# Side-chain substitutions in a nanobody against 4-hydroxybenzoate decarboxylase

A surface that mixes β-strands, aromatic rings and charged side chains poses a twofold chemical problem: a binder must cover its nonpolar parts while replacing the hydrogen bonds that buried polar groups would otherwise make with water. The target here, a chain of bacterial 4-hydroxybenzoate decarboxylase, presents such a surface. All structures and effects on binding are computed with a model, and none is measured.

Target sequence: MSDLPTTCARCDSTGTIRVLTTSPVPGAWTMYACSTCTYSWRSTEAAYVSDPATYPAAFKVDPAAIAEMPVVPTVPPRRA

Starting nanobody: QLQLVESGGGLVQAGGSLRLSCTASGSTYLMGWFRQGPGKEREFVASINVRSGSTYYVDSVKGRFTISRDNAKNTLYLQMNSLKSEDTAVYYCAAIAFEHGYSRNHWGKGTRVTVSS

Folding the sequences together gives this model.
Amino acid sequence: MSDLPTTCARCDSTGTIRVLTTSPVPGAWTMYACSTCTYSWRSTEAAYVSDPATYPAAFKVDPAAIAEMPVVPTVPPRRA
Amino acid sequence: QLQLVESGGGLVQAGGSLRLSCTASGSTYLMGWFRQGPGKEREFVASINVRSGSTYYVDSVKGRFTISRDNAKNTLYLQMNSLKSEDTAVYYCAAIAFEHGYSRNHWGKGTRVTVSS
């Protein structure tokens, strides 16, 4: 069974975390992503980035309020 | 990739002032400052929401530090007044930006502030 984090550090959602990618060097790091708030982080990052208990409260998002967040800075629109 | 470049650190006497700057190479929606003192973990100092201008400060710096941003220059500032020896730390610019469908934390290299008593 993989050792996925159970709780997103940014939005405190549980059961929402997937492996996004892994290091080309075996075992060096894993990249996680939250399906609720889109936060991504590396397994090797410090607790203030990766641990919901120490992630700064000022940077957290309430998952119920995500639709009310300011517009995310733009990735240029794709053109058909 | 978003780049954050800090400047403005240095040596200052207690009671003095410094102004830190951080220039971002791209769009952000939340920016802030963290600091790491000798033998301590990195701690939050202040943040600003880029769109609304709303600010937040850790209690130990309220009334002494002011966070601000120049949108035209894409530059974050921290005005630090009434400095104390406990403010000695490496100060890191931090930002949250959306990249390739994901929100990411970004960090600068840090700028050192030393407050002499």

Residues are numbered sequentially along each chain, not by an antibody convention. Each design is compared with the parent sequence, the best so far. The starting nanobody has no reliably predicted position on the target, so no contacts can be assigned to its framework or its complementarity-determining regions (CDRs).

(1) Asn49Arg replaces a short amide in CDR2, which has no assignable partner, with a long cationic side chain. The design ranks about level with the parent sequence and is not kept. Its placement on the target remains uncertain.

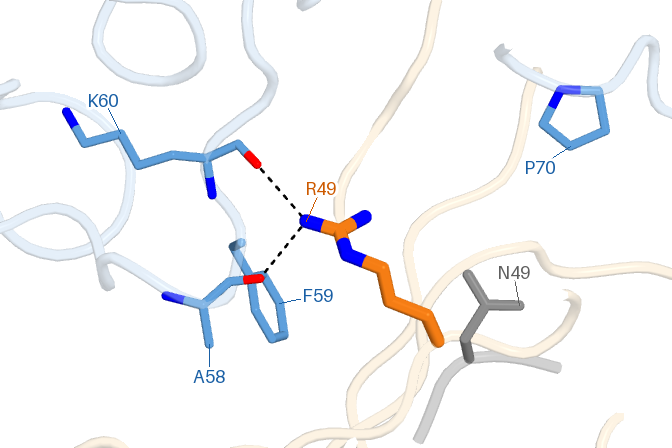
Asn49Arg, with the old side chain in gray, the new one in orange, and target Ala58, Phe59, Lys60 and Pro70 in blue. Only one of the repeated predictions is pictured each time, with dashes for its possible hydrogen bonds; the text follows the consensus of the predictions, so the two can differ.

(2) Ser27Leu exchanges a small hydroxyl residue in CDR1, also without defined contacts, for a branched hydrocarbon. The prediction is essentially unchanged, and serine stays. The added nonpolar surface does not settle the nanobody into a binding mode.

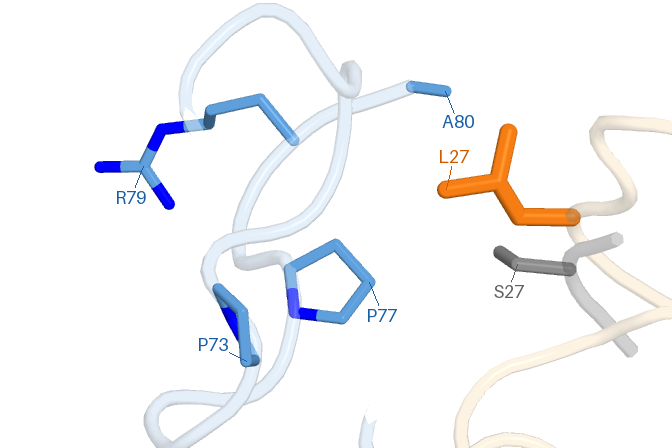
Ser27Leu, shown with target Pro73, Pro77, Arg79 and Ala80.

(3) Ser27Tyr + Arg104Trp puts large aromatic rings into CDR1 and CDR3 and removes a positive charge, at positions whose partners are undetermined. This design comes out behind in the prediction and is discarded. No dependable complex emerges to show which substitution is responsible.

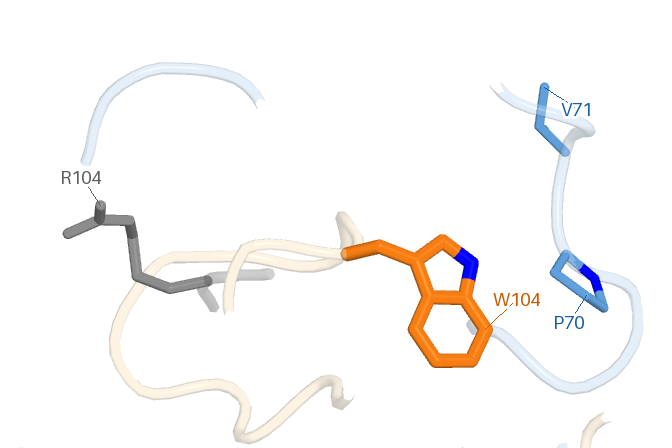
Arg104Trp with target Pro70 and Val71, the old binder superposed on the new pose.

(4) Phe98Val reduces a CDR3 aromatic residue of unknown interface role to a small, branched one. The two sequences rank about the same, so phenylalanine remains. With the orientation still unresolved, this says little about what the ring can contribute.

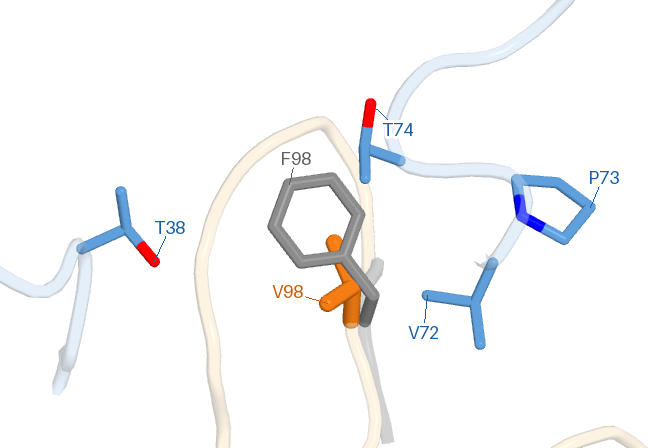
Phe98Val, shown with target Thr38, Val72, Pro73 and Thr74.

(5) Arg104His + Asn105Tyr introduces rings at adjacent CDR3 positions, neither with established contacts. The pair ranks lower and is dropped. There is again no trustworthy interface. Designs 3 and 5 both remove binder Arg104, which suggests that it is useful, although neither tests its loss alone.

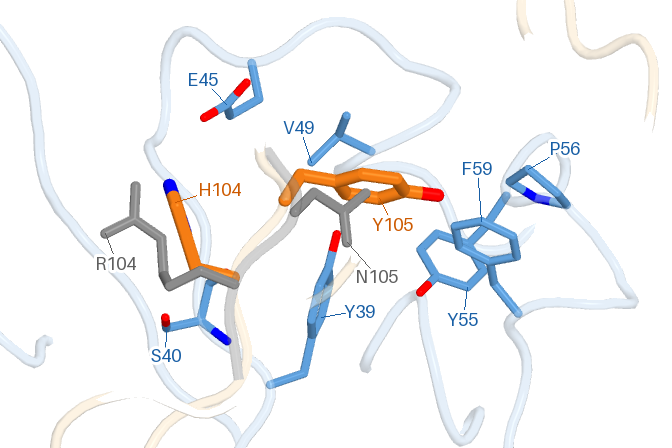
Arg104His + Asn105Tyr, with target residues including Tyr39, Ser40, Glu45 and Tyr55.

(6) Arg51Ser removes both length and charge from a CDR2 residue with no identified partner. The prediction hardly moves, and the parent sequence stands. The model still cannot place the nanobody with confidence.

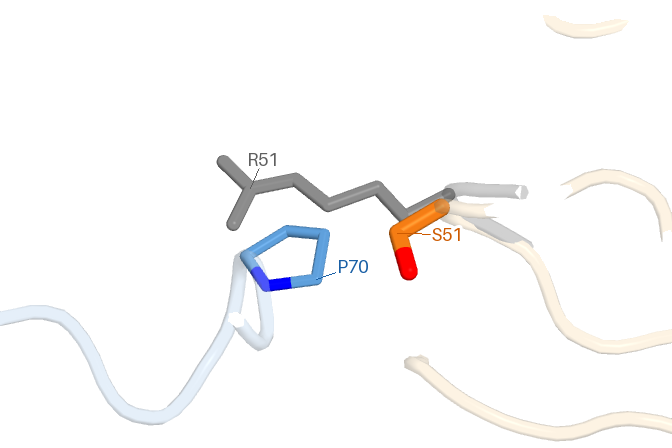
Arg51Ser with target Pro70, the old binder superposed on the new pose.

(7) Ser27Arg + Tyr29Leu adds a charge to CDR1 and trades a phenol for an aliphatic group, where the original contacts are undefined. The design comes out neither ahead nor behind and is set aside. Its binding geometry is uncertain, and two neutral effects cannot be told apart from two that cancel.

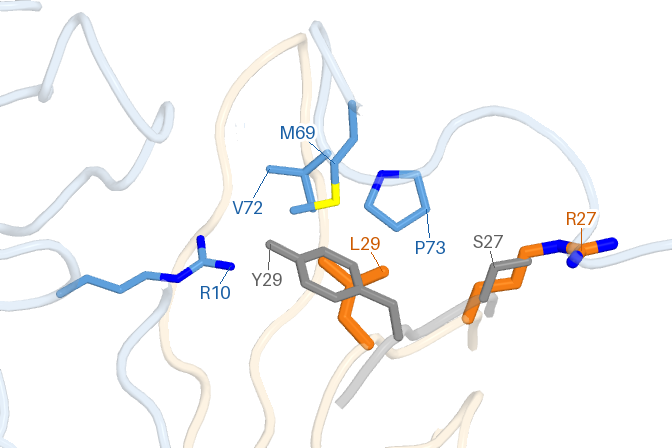
Ser27Arg + Tyr29Leu, shown with target Arg10, Met69, Val72 and Pro73.

(8) Arg51Asn gives the CDR2 arginine, still without an assigned contact, a neutral amide replacement. Predicted binding is about the same, and arginine is retained. No clear interface appears. Together with design 6, this suggests that the charge matters little in this background.

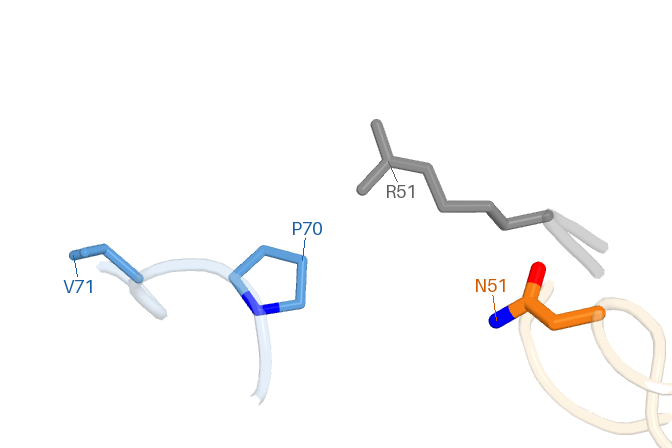
Arg51Asn, shown with target Pro70 and Val71.

(9) Ser47Trp places a bulky indole at the edge of CDR2, where serine has no known partner. The result is expected to be a weaker binder and is not carried forward. Crowding of nearby binder residues is conceivable, but no reliable contacts explain the loss.

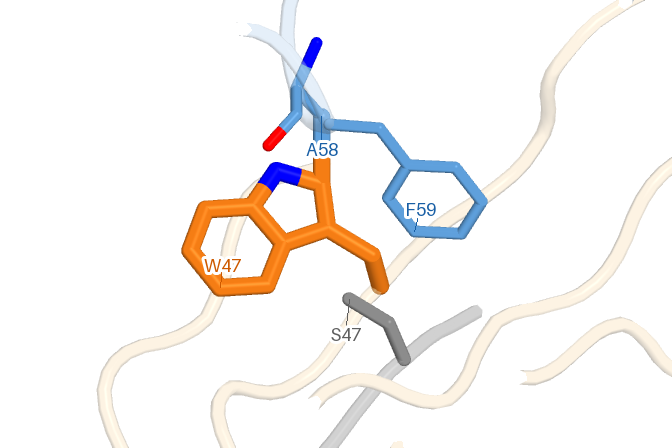
Ser47Trp, shown with target Ala58 and Phe59.

(10) Ile96Leu moves the branch point of a hydrophobic side chain near the start of CDR3, whose contacts are unresolved. The ranking is much as before, and isoleucine stays. This conservative change leaves the docking ambiguous.

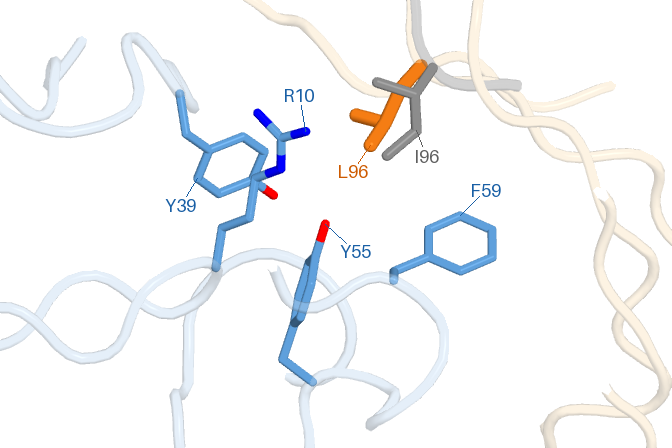
Ile96Leu, shown with target Arg10, Tyr39, Tyr55 and Phe59.

(11) Ser103Gln replaces a short CDR3 hydroxyl, likewise without defined partners, with a longer amide. The design comes out ahead in the prediction and becomes the parent sequence. A credible complex now appears, in which binder Gln103 hydrogen-bonds to target Arg10 and Thr38 and to the backbone of target Cys37. Its own backbone pairs with that of target Thr38 and Ser40, as neighbouring β-strands do. The reach of glutamine, which can both donate and accept hydrogen bonds, may help align CDR3 with this strand.

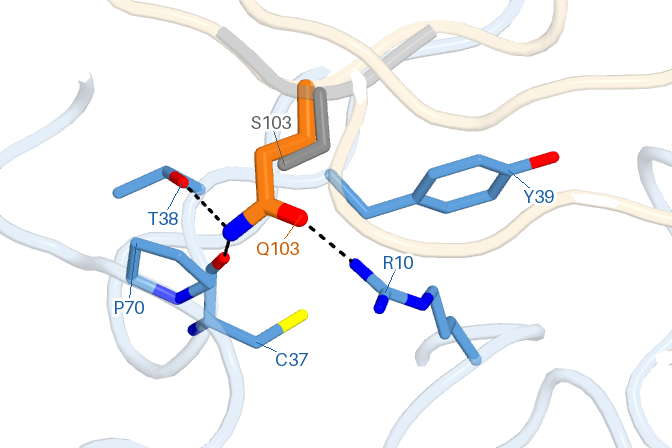
Ser103Gln, with target residues including Arg10, Cys37, Thr38 and Tyr39.

(12) Tyr56Pro alters the strand following CDR2, where the tyrosine rests against target Ala58. This design ranks higher and is adopted. Proline only grazes Ala58. Elsewhere, binder Tyr29 leaves target Pro70 and gains a hydrogen bond to target Arg10, while binder Asn105 gains one to target Tyr39. Since local contact diminishes, the benefit probably arises indirectly, perhaps because removing the large ring lets the nanobody seat differently.

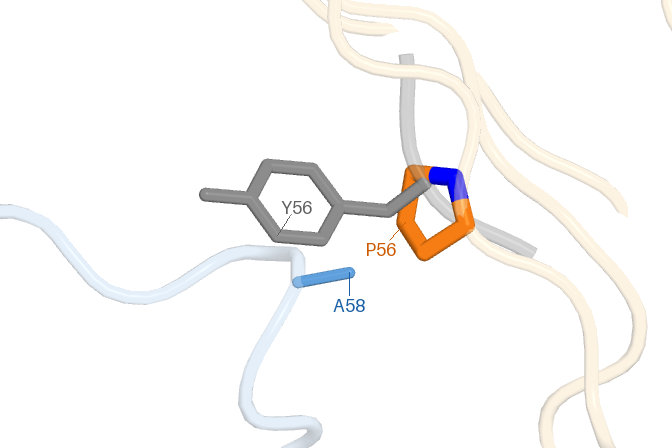
Tyr56Pro, shown with target Ala58.

(13) Met31Gly deletes a side chain at the end of CDR1, where the residue makes only marginal contact with target Phe59. The design is expected to be a stronger binder, and the substitution is kept. Glycine is just as peripheral to Phe59. Binder Trp107 shifts its packing from target Val49 to Pro56, and binder Asn105 loses its hydrogen bond to target Tyr39. These contacts do not clearly explain the gain. Because this position usually faces the nanobody core, an adjustment of the loops is one possibility.

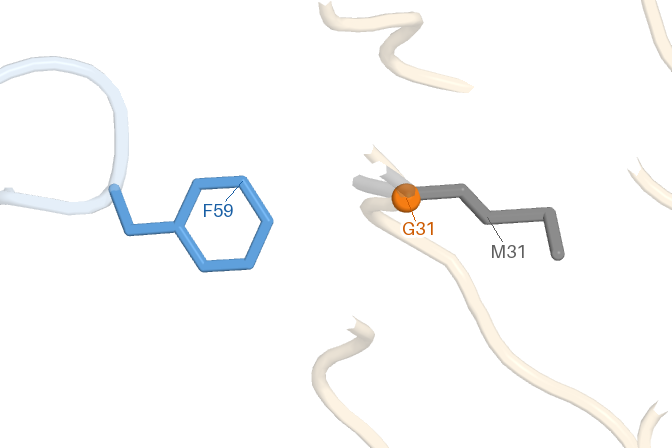
Met31Gly, shown with target Phe59.

(14) Leu30Pro + Asn49Arg changes a CDR1 leucine that lies against target Phe59 and a CDR2 asparagine with no persistent target contact. The design ranks far lower and is rejected. The complex can no longer be modelled reliably. Proline is the likelier cause, since it removes the leucine's packing surface and a backbone hydrogen-bond donor. However, Asn49Arg was neutral only before a defined interface existed, so its involvement cannot be excluded.

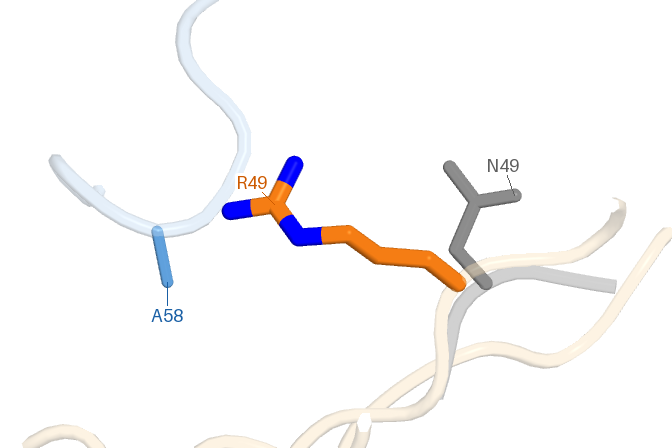
Asn49Arg with target Ala58, the variant superposed on the earlier design's pose.

(15) Tyr29Asp + Asn105Thr involves both CDR1 and CDR3. In the parent sequence, Tyr29 hydrogen-bonds to target Arg10, while Asn105 sits against target Tyr39 and Tyr55 and hydrogen-bonds to the latter. The pair comes out ahead in the prediction, and both substitutions are carried forward. Thr105 keeps the packing and hydrogen-bonds to both tyrosines, whereas Asp29 finds no lasting partner. Binder Gln103 gives up side-chain hydrogen bonds to target Arg10 and Thr38 but now packs against Thr38 and Tyr39, and binder Phe98 loses its packing with target Val72. Threonine's compact pairing of hydroxyl and methyl groups plausibly suits the two phenols, although neither substitution is tested alone.

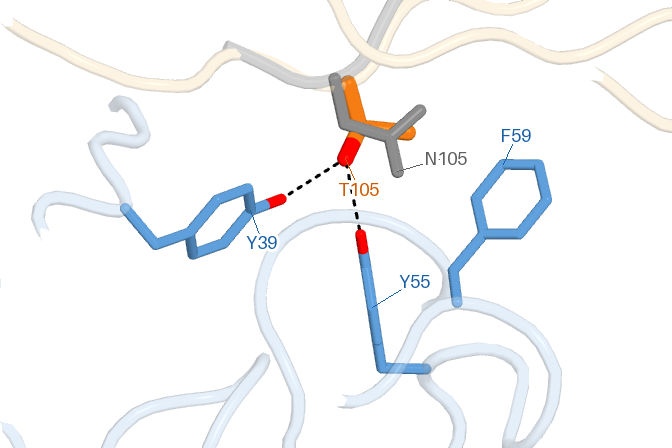
Asn105Thr, shown with target Tyr39, Tyr55 and Phe59.

(16) Thr105Met puts a long, flexible thioether in place of the threonine that packs against and hydrogen-bonds to target Tyr39 and Tyr55. A much weaker binder is predicted, so threonine stays. Methionine loses these interactions and lies against target Phe59 instead. Since asparagine and threonine both engage the tyrosines, the position appears to need a short polar group, for which hydrophobic contact does not compensate.

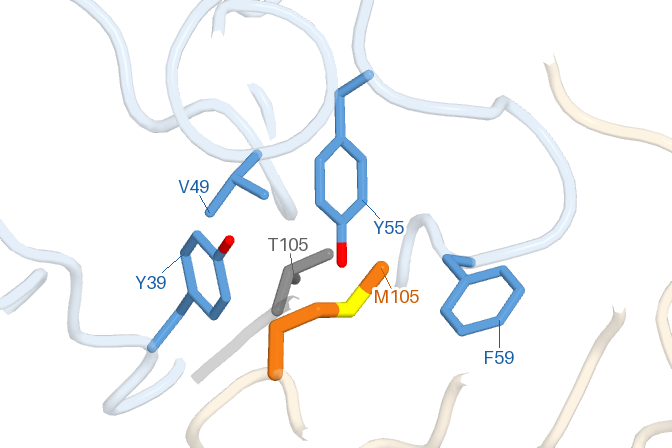
Thr105Met, shown with target Tyr39, Val49, Tyr55 and Phe59.

(17) Gly32Ser + Tyr102His changes a glycine just after CDR1, which brushes target Phe59, and a CDR3 tyrosine, which hydrogen-bonds to target Arg18 and covers target Leu20, Ala33, Thr38 and Ser40. The design falls far behind in the prediction and is not retained. Its position on the target becomes indeterminate. The smaller, more polar histidine may be unable to span that surface and reach Arg18, and serine may crowd a space suited to glycine. The two effects cannot be separated.

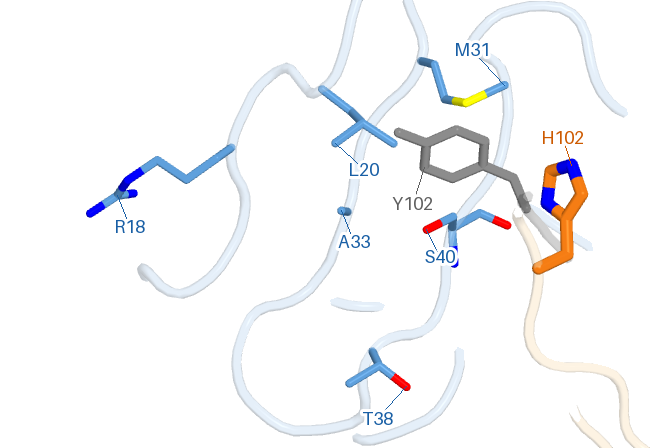
Tyr102His, shown with target Arg18, Leu20, Met31, Ala33, Thr38 and Ser40.

The best sequence overall is design 15, which carries Tyr29Asp + Met31Gly + Tyr56Pro + Ser103Gln + Asn105Thr. It ranks far higher than the starting nanobody, and its interface is predicted with moderate confidence.

Final nanobody: QLQLVESGGGLVQAGGSLRLSCTASGSTDLGGWFRQGPGKEREFVASINVRSGSTPYVDSVKGRFTISRDNAKNTLYLQMNSLKSEDTAVYYCAAIAFEHGYQRTHWGKGTRVTVSS

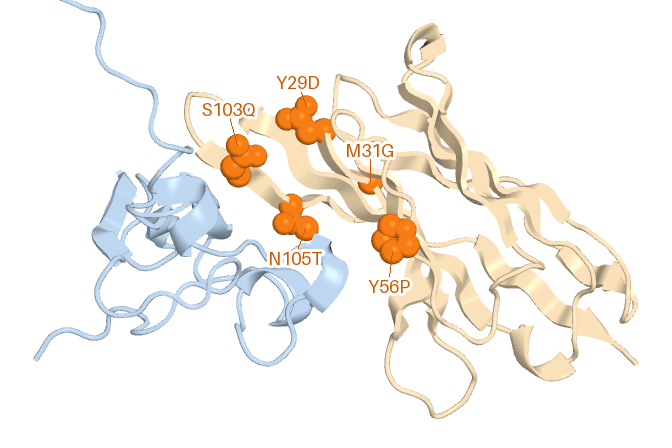
The final complex, with the target in pale blue, the binder in pale orange and the side chains that differ from the start as orange spheres.

The predictions favor a binder that lays CDR3 along the target strand from Thr38 to Ser40. Binder position 102 suits a large aromatic residue with a polar tip, able to cover target Leu20 and Ala33 while bonding to Arg18. Binder Gln103 supplies backbone pairing and packing, and its side-chain bonds to target Arg10 and Thr38 appear dispensable. Binder Arg104 bonds to the backbone of target Ser40 and forms a salt bridge with target Glu45, despite the nearby like charge of target Arg42. At binder position 105, a short polar residue such as threonine engages target Tyr39 and Tyr55.

Beside this strand, the modelled interface relies on nonpolar packing. Binder Leu30, Phe34, Ala94 and Ile96 gather around target Phe59, and binder Phe44 meets target Ala58. Binder Trp107 covers target Tyr48 and Pro56, with the binder's own Arg42 also resting on Tyr48. Less bulk is favored at binder positions 31 and 56, probably for indirect reasons.

The clearest substitution to avoid is methionine at binder position 105, and tryptophan at 47 is disfavored in the starting background. On the less direct evidence of paired substitutions, the predictions also argue against placing proline at 30, removing Arg104, or altering Gly32 and Tyr102 together.